The target was ClpS from Cyanobacteriota, the adapter protein that delivers substrates to the ATP-dependent Clp protease. The site on it combined a loop with neighbouring helices and offered a mix of acidic, polar and aromatic side chains.

Target sequence: MSTAPTVTPERSNQTVRKTYPNYKVIVLNDDFNTFQHVAECLVKYIPGMTGDLAWDLTNQVHYEGQAIVWVGPQEPAELYHQQLRRAGLTMAPLEAA

Starting minibinder, 63 residues long: GPEFDWERMFRINRRFYEAFKKRLKELAAAGASPAELRKLRLERKRKEYEFFTREYEKAKERQ

Folding the sequences together gives this model.
């Protein structure tokens, strides 16, 4: 059973030389979605997302054109990207950080 | 951050948003231009920003 990145912190020793590329999940501004829809989607689909942070990111999307809403391993990044896109958000292509 | 009740605020605003979506569909079916529809969407975004920002700042002041 594979677990999310929330596995217990007591296993802190990792090999330093092997790195996994992180992927950025990026939401782009568009003229179709409201602030509420963007914020609600972030709270719903992004683990650990609070309403406060979602609101800040939603404003960043609108005023700065985009926001990184999650960073992490490829498989979860693909899932969150897909879920947000299916919910109607405009997404940048998923690429390695 | 403050203990802002986002679920309640989203619920309040959702009723206005659903009515707004229905209005957009009616205007599109009646032949409204893409530019007119875009203008209405931007106005809705501005009203949402003002509503949530005001309510958030009120809650922050109470903290």
């Amino acid at each position: 059973m594979s677990t999310a990145p929330t596995v217990t912190p007591e296993r802190s020793n990792q090999t330093v030389r092997k790195t996994y590329p992180n992927y950025k999940v990026i939401v782009l501004n568009d003229d179709f979605n409201t602030f509420q829809h963007v914020a609600e989607c972030l709270v719903k689909y992004i683990p650990g997302m609070t309403g406060d942070l979602a609101w800040d990111l939603t404003n960043q999307v609108h005023y700065e054109g985009q926001a990184i809403v999650w960073v992490g391993p490829q498989e979860p990044a693909e899932l969150y990207h897909q879920q947000l896109r299916r919910a109607g958000l405009t997404m940048a292509p998923l690429e390695a950080a | 951050g403050p203990e802002f009740d986002w679920e309640r605020m989203f619920r309040i605003n959702r009723r206005f948003y659903e009515a707004f979506k229905k209005r957009l569909k009616e205007l599109a079916a009646a032949g409204a231009s893409p530019a007119e529809l875009r203008k209405l969407r931007l106005e809705r975004k501005r009203k949402e920003y003002e509503f949530f920002t005001r309510e958030y700042e009120k809650a922050k002041e109470r903290q």

The binder met the site with two helices. Its first helix faced target residues including Q36, E40, D52 and W55, while its second ran along the target's loop from N29 to T34 and on to F35, W55 and N59. All structures here were computed, and every verdict on binding is a prediction drawn from a modelled interface, with nothing measured. Each variant was built from and compared with the best design so far, called the parent sequence.

The first variant changed Y to R at position 56, in the binder's second helix, where the tyrosine only grazed target D52. It was predicted to bind better and became the parent sequence. R56 formed salt bridges with target D52 and D56, so a long, positively charged side chain probably suited this acidic patch better than a neutral ring.

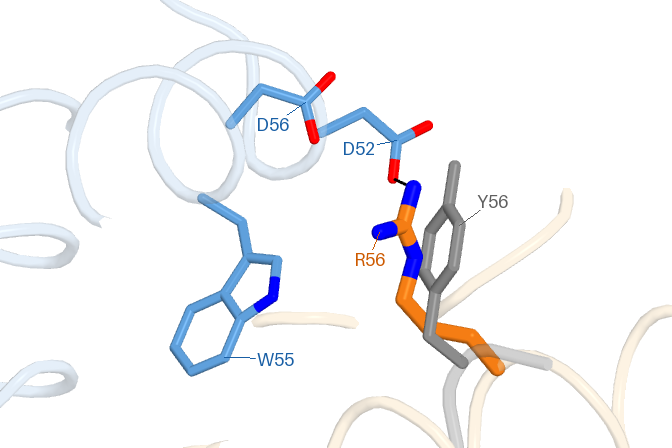
Y to R at position 56, with the old side chain in gray, the new one in orange and target D52, W55 and D56 in blue. Only one of the repeated predictions is pictured each time, with dashes for its possible hydrogen bonds; a bond that most other predictions lack is treated as absent in the text.

Next came R to Y at position 44, also in the second helix, where the arginine made only glancing contact with target T34. The mutation was predicted to boost binding and was carried forward. Y44 rested against T34, and binder K45 gained a hydrogen bond to the backbone of target N33. The rigid ring likely gave the threonine a better packing surface than the flexible arginine had.

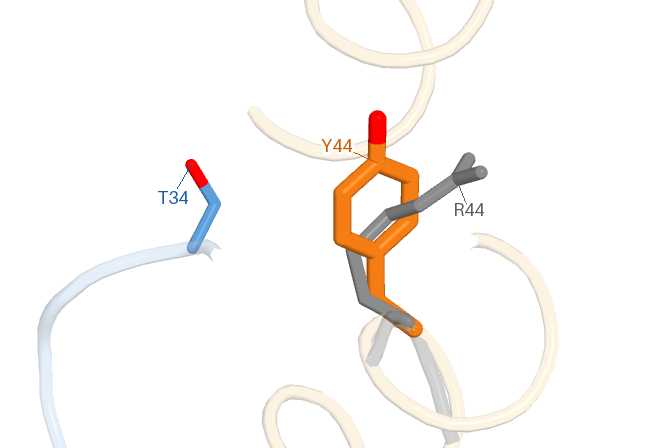
R to Y at position 44, beside target T34.

In the first helix, E to A at position 18 removed a charged side chain that had no lasting contact with the target. The change was predicted to be tolerated, with no real gain, and the parent sequence stayed. The alanine did not engage the target either, which probably explains the tie.

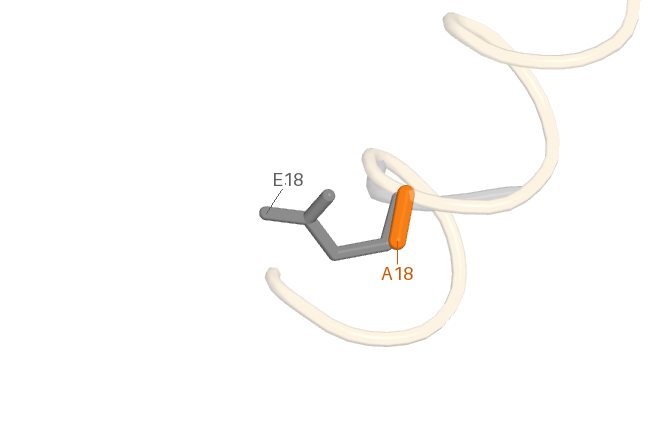
E to A at position 18, with no target residue near enough to draw.

R to N at position 56 replaced the arginine that paired with target D52 and D56 and also lay against W55. This variant was predicted to bind far worse and was dropped. N56 kept none of those contacts. Like the original tyrosine, asparagine is polar but uncharged, which suggests that this position needed positive charge and the length to deliver it.

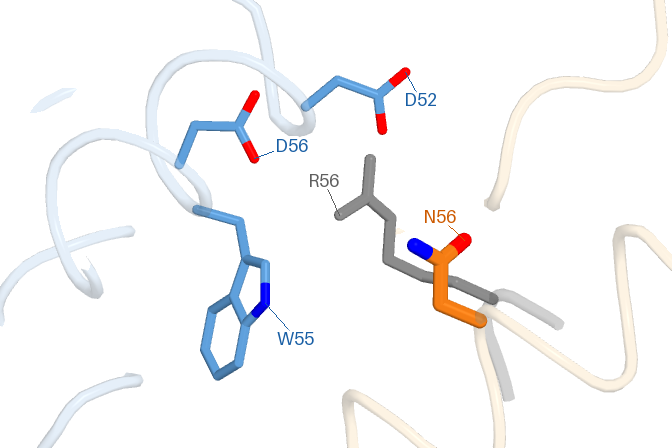
R to N at position 56, with target D52, W55 and D56.

One variant combined F to G at position 4, F to Q at position 10, N to Y at position 13 and K to V at position 45. In the parent sequence, F4 in the binder's opening loop brushed target D52. F10 lay against target Q36 and E40, and both its backbone and N13 hydrogen-bonded to Q36. K45 touched target F35 and bonded to the backbone of D30 and N33.

The combination was far inferior by the score and was discarded. It could not be placed reliably on the target, so its contacts were unknown. Valine lacks lysine's reach and its hydrogen-bonding amine, a plausible cost, but no single mutation could be blamed.

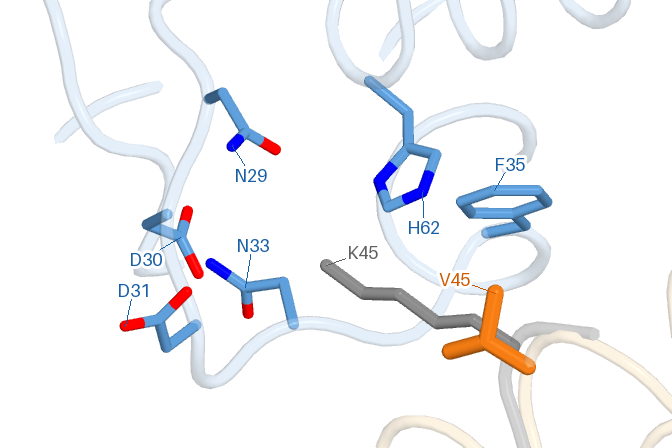
K to V at position 45, overlaid on the parent sequence's pose, with target N29, D30, D31, N33, F35 and H62.

K to Q at position 21 neutralized a first-helix lysine that did not engage the target. Predicted binding was essentially unchanged, and the parent sequence was retained. Q21 also stayed out of the interface, so the charge there seemed to matter little.

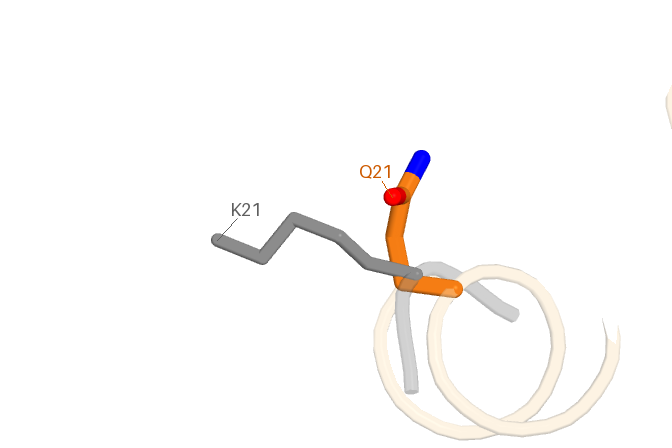
K to Q at position 21, with no target residue within drawing range.

Another variant joined F to Y at position 4, Y to T at position 17, R to Y at position 41 and Y to I at position 49. Beforehand, F4 skimmed target D52, Y17 leaned on target T34, R41 on target F32, and Y49 on target N59 and Y63. Together the mutations were predicted to be severely damaging, and none was kept. No dependable bound arrangement emerged. Trading tyrosines for smaller, beta-branched residues may have cost both packing and helix stability, although the individual effects could not be separated.

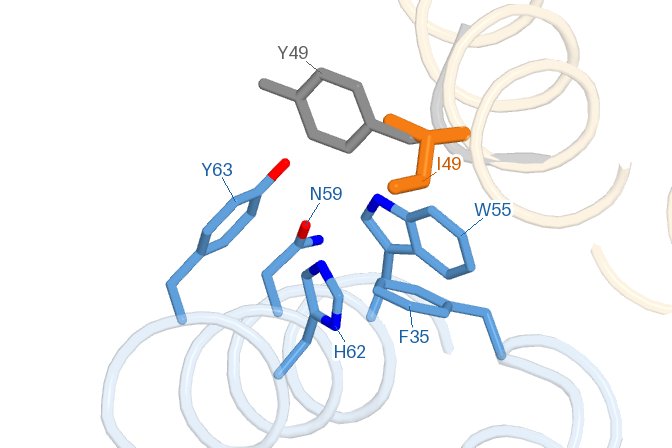
Y to I at position 49, with target F35, W55, N59, H62 and Y63.

E to D at position 48 shortened a second-helix glutamate that nestled against target T34 and F35 and hydrogen-bonded to the backbone of F35 and Q36. It was predicted to diminish binding sharply, so the glutamate stayed.

D48 kept the same contacts, but others shifted. Binder R38 lost its packing against target D31, Y49 lost its packing against target N59, and K45 exchanged its bond to target N33 for one to N29. Meanwhile, binder N13 and L42 gained packing against target Q36 and D31, respectively. Backbone amides at the start of a helix are good partners for a carboxylate, and reaching them with a shorter side chain may have pulled the binder into a poorer fit.

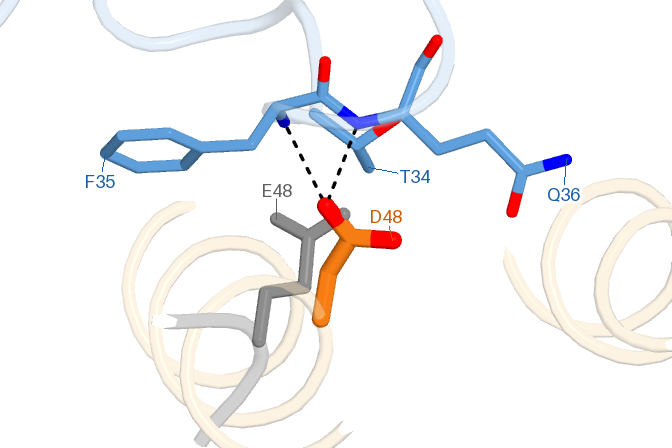
E to D at position 48, with target T34, F35 and Q36.

Early in the binder's second helix, A to E at position 35 replaced an alanine that lay outside the interface. The variant was about level by the score and was not adopted. E35 found no partner on the target, so its added charge probably had little to act on.

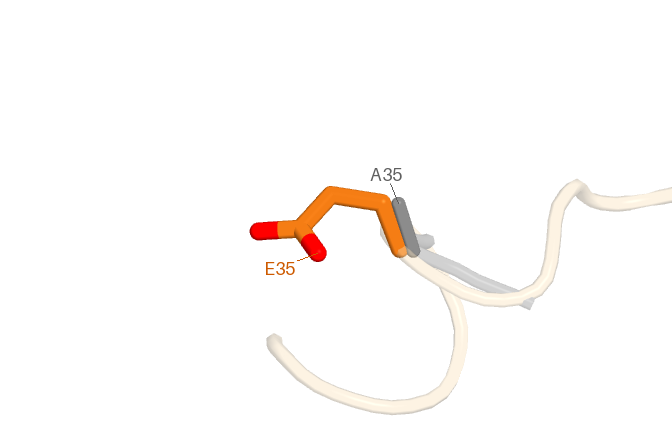
A to E at binder position 35, with no target residue close enough to show.

E to A at position 3, F to M at position 10, K to A at position 22 and Y to H at position 49 were then tried together. E3 and K22 had no consistent target partners. F10 lay against target Q36 and E40, with a backbone hydrogen bond to Q36, and Y49 met target N59 and Y63. The variant was predicted to bind much worse and was set aside.

M10 kept the packing but lost the backbone bond. H49 touched target F35 and Y63 and hydrogen-bonded to N59 and Y63, while binder W6 lost its hydrogen bond and packing with target D52. The larger rings may have seated the binder better, though no mutation was isolated. New hydrogen bonds did not guarantee a better prediction.

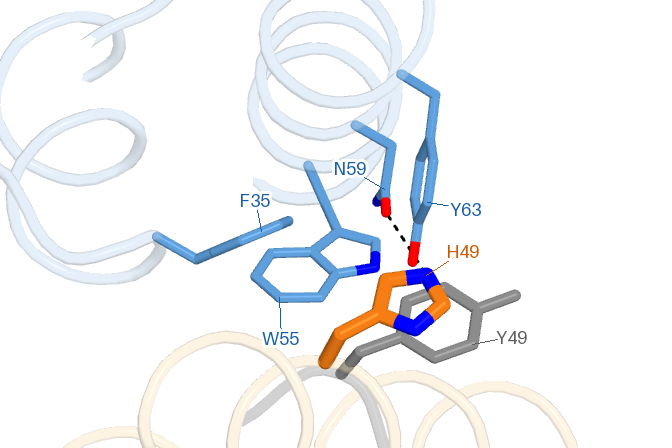
Y to H at position 49, with target F35, W55, N59 and Y63.

F to M at position 52 altered a second-helix residue whose ring rested on target W55. The mutation was predicted to be highly damaging, and the phenylalanine was retained. M52 still touched W55, so the contacts alone did not explain the loss. A flat, rigid ring may simply have matched the tryptophan better than a flexible chain.

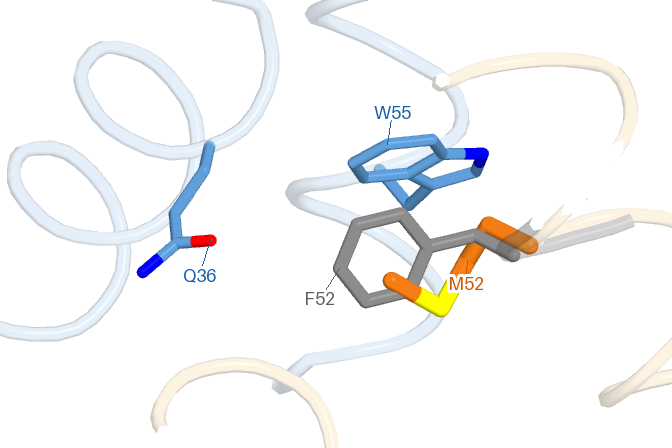
F to M at binder position 52, with target Q36 and W55.

A further variant carried M to A at position 9, E to A at position 18 and A to E at position 28 in the first helix, plus E to Q at position 57 in the second. None of the old residues made lasting contact with the target. The set was predicted to be advantageous and became the parent sequence.

The new residues also stayed off the target. Binder K45 lost its bond to target N33, and binder E3 came near the like-charged target D52, so the contacts did not account for the gain. An indirect effect on the helices or overall charge was possible. The mutation at position 18 had been neutral alone, and none of the others could be credited individually.

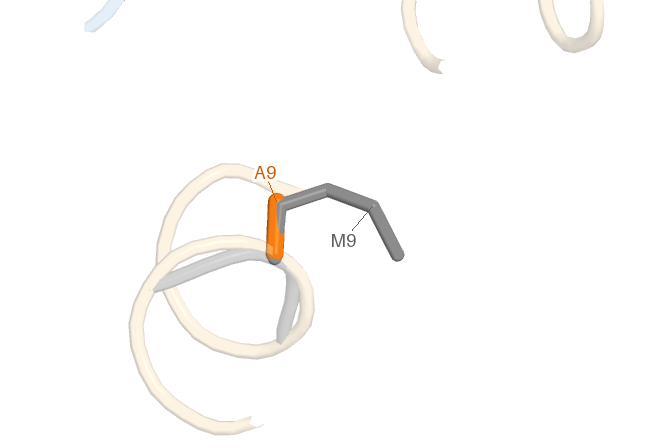
M to A at position 9, with no target residue near enough to appear.

R to K at position 38 changed a second-helix arginine that lay against target D31 and formed a salt bridge with it. The swap was predicted to be tolerated without improvement, leaving the parent sequence in place. K38 preserved both interactions, and binder E3 no longer sat close to target D52. Either positive side chain apparently served this aspartate.

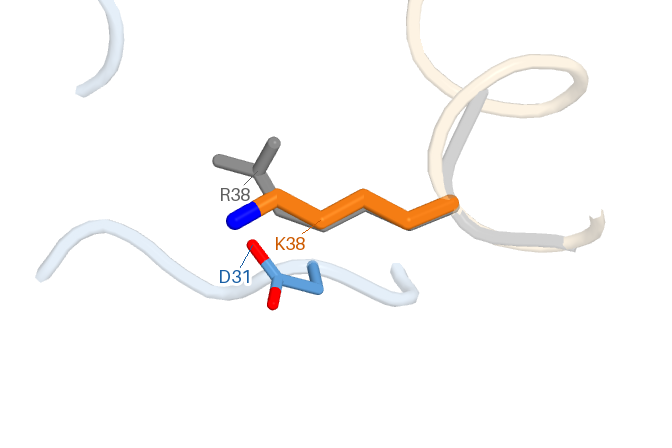
R to K at position 38, beside target D31.

Along the second helix, R to P at position 38 was combined with Y to Q at position 44, K to M at position 45 and E to K at position 48. R38 had paired with target D31, and Y44 had covered target T34. K45 had bonded to the target backbone at D30, and E48 at F35 and Q36. This variant was greatly inferior by the score and went no further. Its position on the target was too uncertain to read contacts from. Proline can disrupt a helix, methionine lacks lysine's amine, and lysine cannot accept hydrogen bonds as glutamate does, so several causes were plausible.

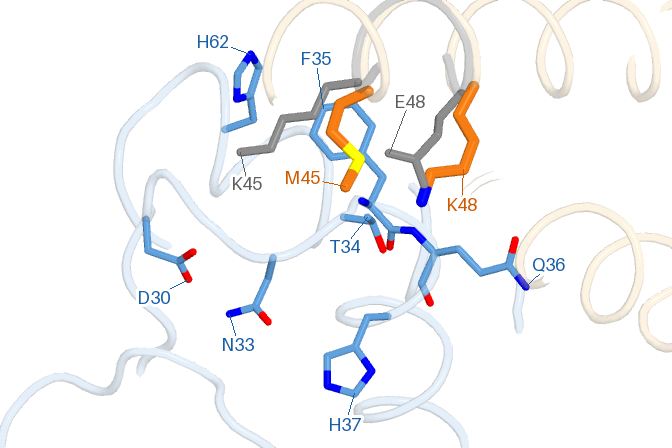
K to M at position 45 and E to K at position 48, overlaid on the parent sequence's pose, with target D30, N33, T34, F35, Q36, H37 and H62.

Another combination comprised W to Y at position 6, F to K at position 10, Y to N at position 44 and R to S at position 56. W6 had lain across target G51, D52 and W55 and hydrogen-bonded to D52, while F10 had covered target Q36, A39 and E40. Y44 had met target T34, and R56 had bridged target D52 and D56. The set was predicted to diminish binding greatly and was rejected. No trustworthy model of the complex resulted. Losing the arginine's salt bridges probably contributed, as with asparagine earlier, but the reduced aromatic surface could also have mattered.

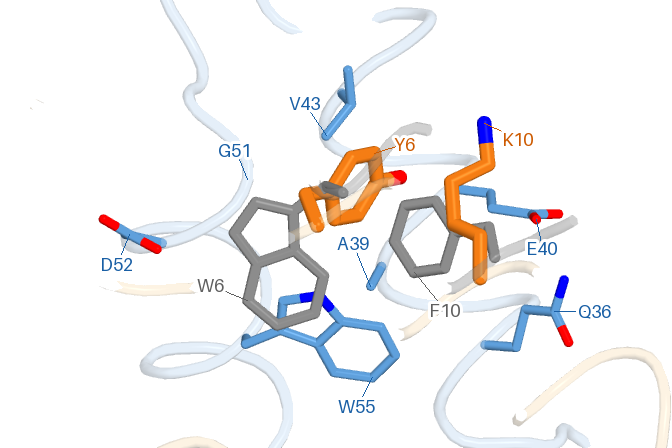
W to Y at position 6 and F to K at position 10, with target Q36, A39, E40, V43, G51, D52 and W55.

R to I at position 41 replaced a second-helix arginine that lay against F32 in the target's loop. The variant was predicted to bind far worse, and the arginine remained. I41 touched target D31 instead of F32. Binder K45 regained its bond to target N33, but R56 lost its salt bridge with target D56. Arginine can lie flat against an aromatic ring, and the shorter, branched isoleucine likely gave up that fit while placing a nonpolar group beside an acid.

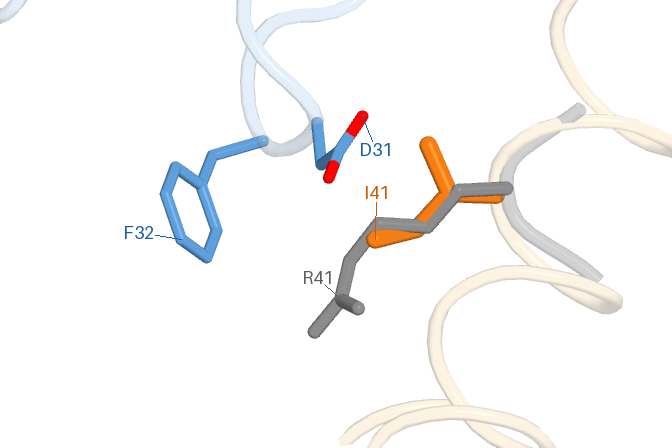
R to I at position 41, with target D31 and F32.

The best design overall carried Y to R at position 56 and R to Y at position 44, along with the jointly introduced A9, A18, E28 and Q57. It was predicted to bind far better than the starting design, and its interface was modelled with confidence.

Final sequence: GPEFDWERAFRINRRFYAAFKKRLKELEAAGASPAELRKLRLEYKRKEYEFFTRERQKAKERQ

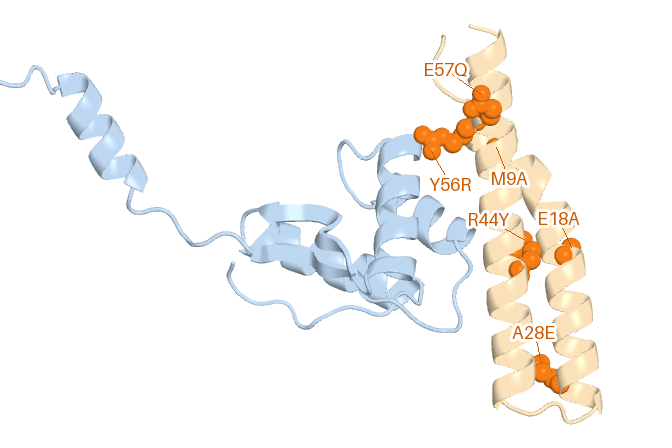
The whole final complex, with the target in pale blue, the binder in pale orange and side chains that differ from the start as orange spheres.

Against this target, the predictions favored positive side chains opposite the aspartates: arginine at binder position 56 for target D52 and D56, and arginine or lysine at position 38 for target D31. They also favored arginine at position 41 against target F32, tyrosine at position 44 against target T34, phenylalanine at position 52 against target W55, and glutamate at position 48 reaching the target backbone at F35 and Q36.

The binder's aromatic W6, F10, Y17 and Y49 and its hydrogen-bonding N13 and K45 also appeared worth keeping, although they were changed only in groups. The salt bridge from binder R14 to target E40 was never tested. Single mutations outside the interface made little difference, though one group of them helped. The predictions disfavored replacing several interface residues at once, removing the charge at position 56 and putting isoleucine at position 41. They also weighed against mild-looking swaps, aspartate at position 48 or methionine at position 52, that kept a contact but changed the side chain's reach or shape.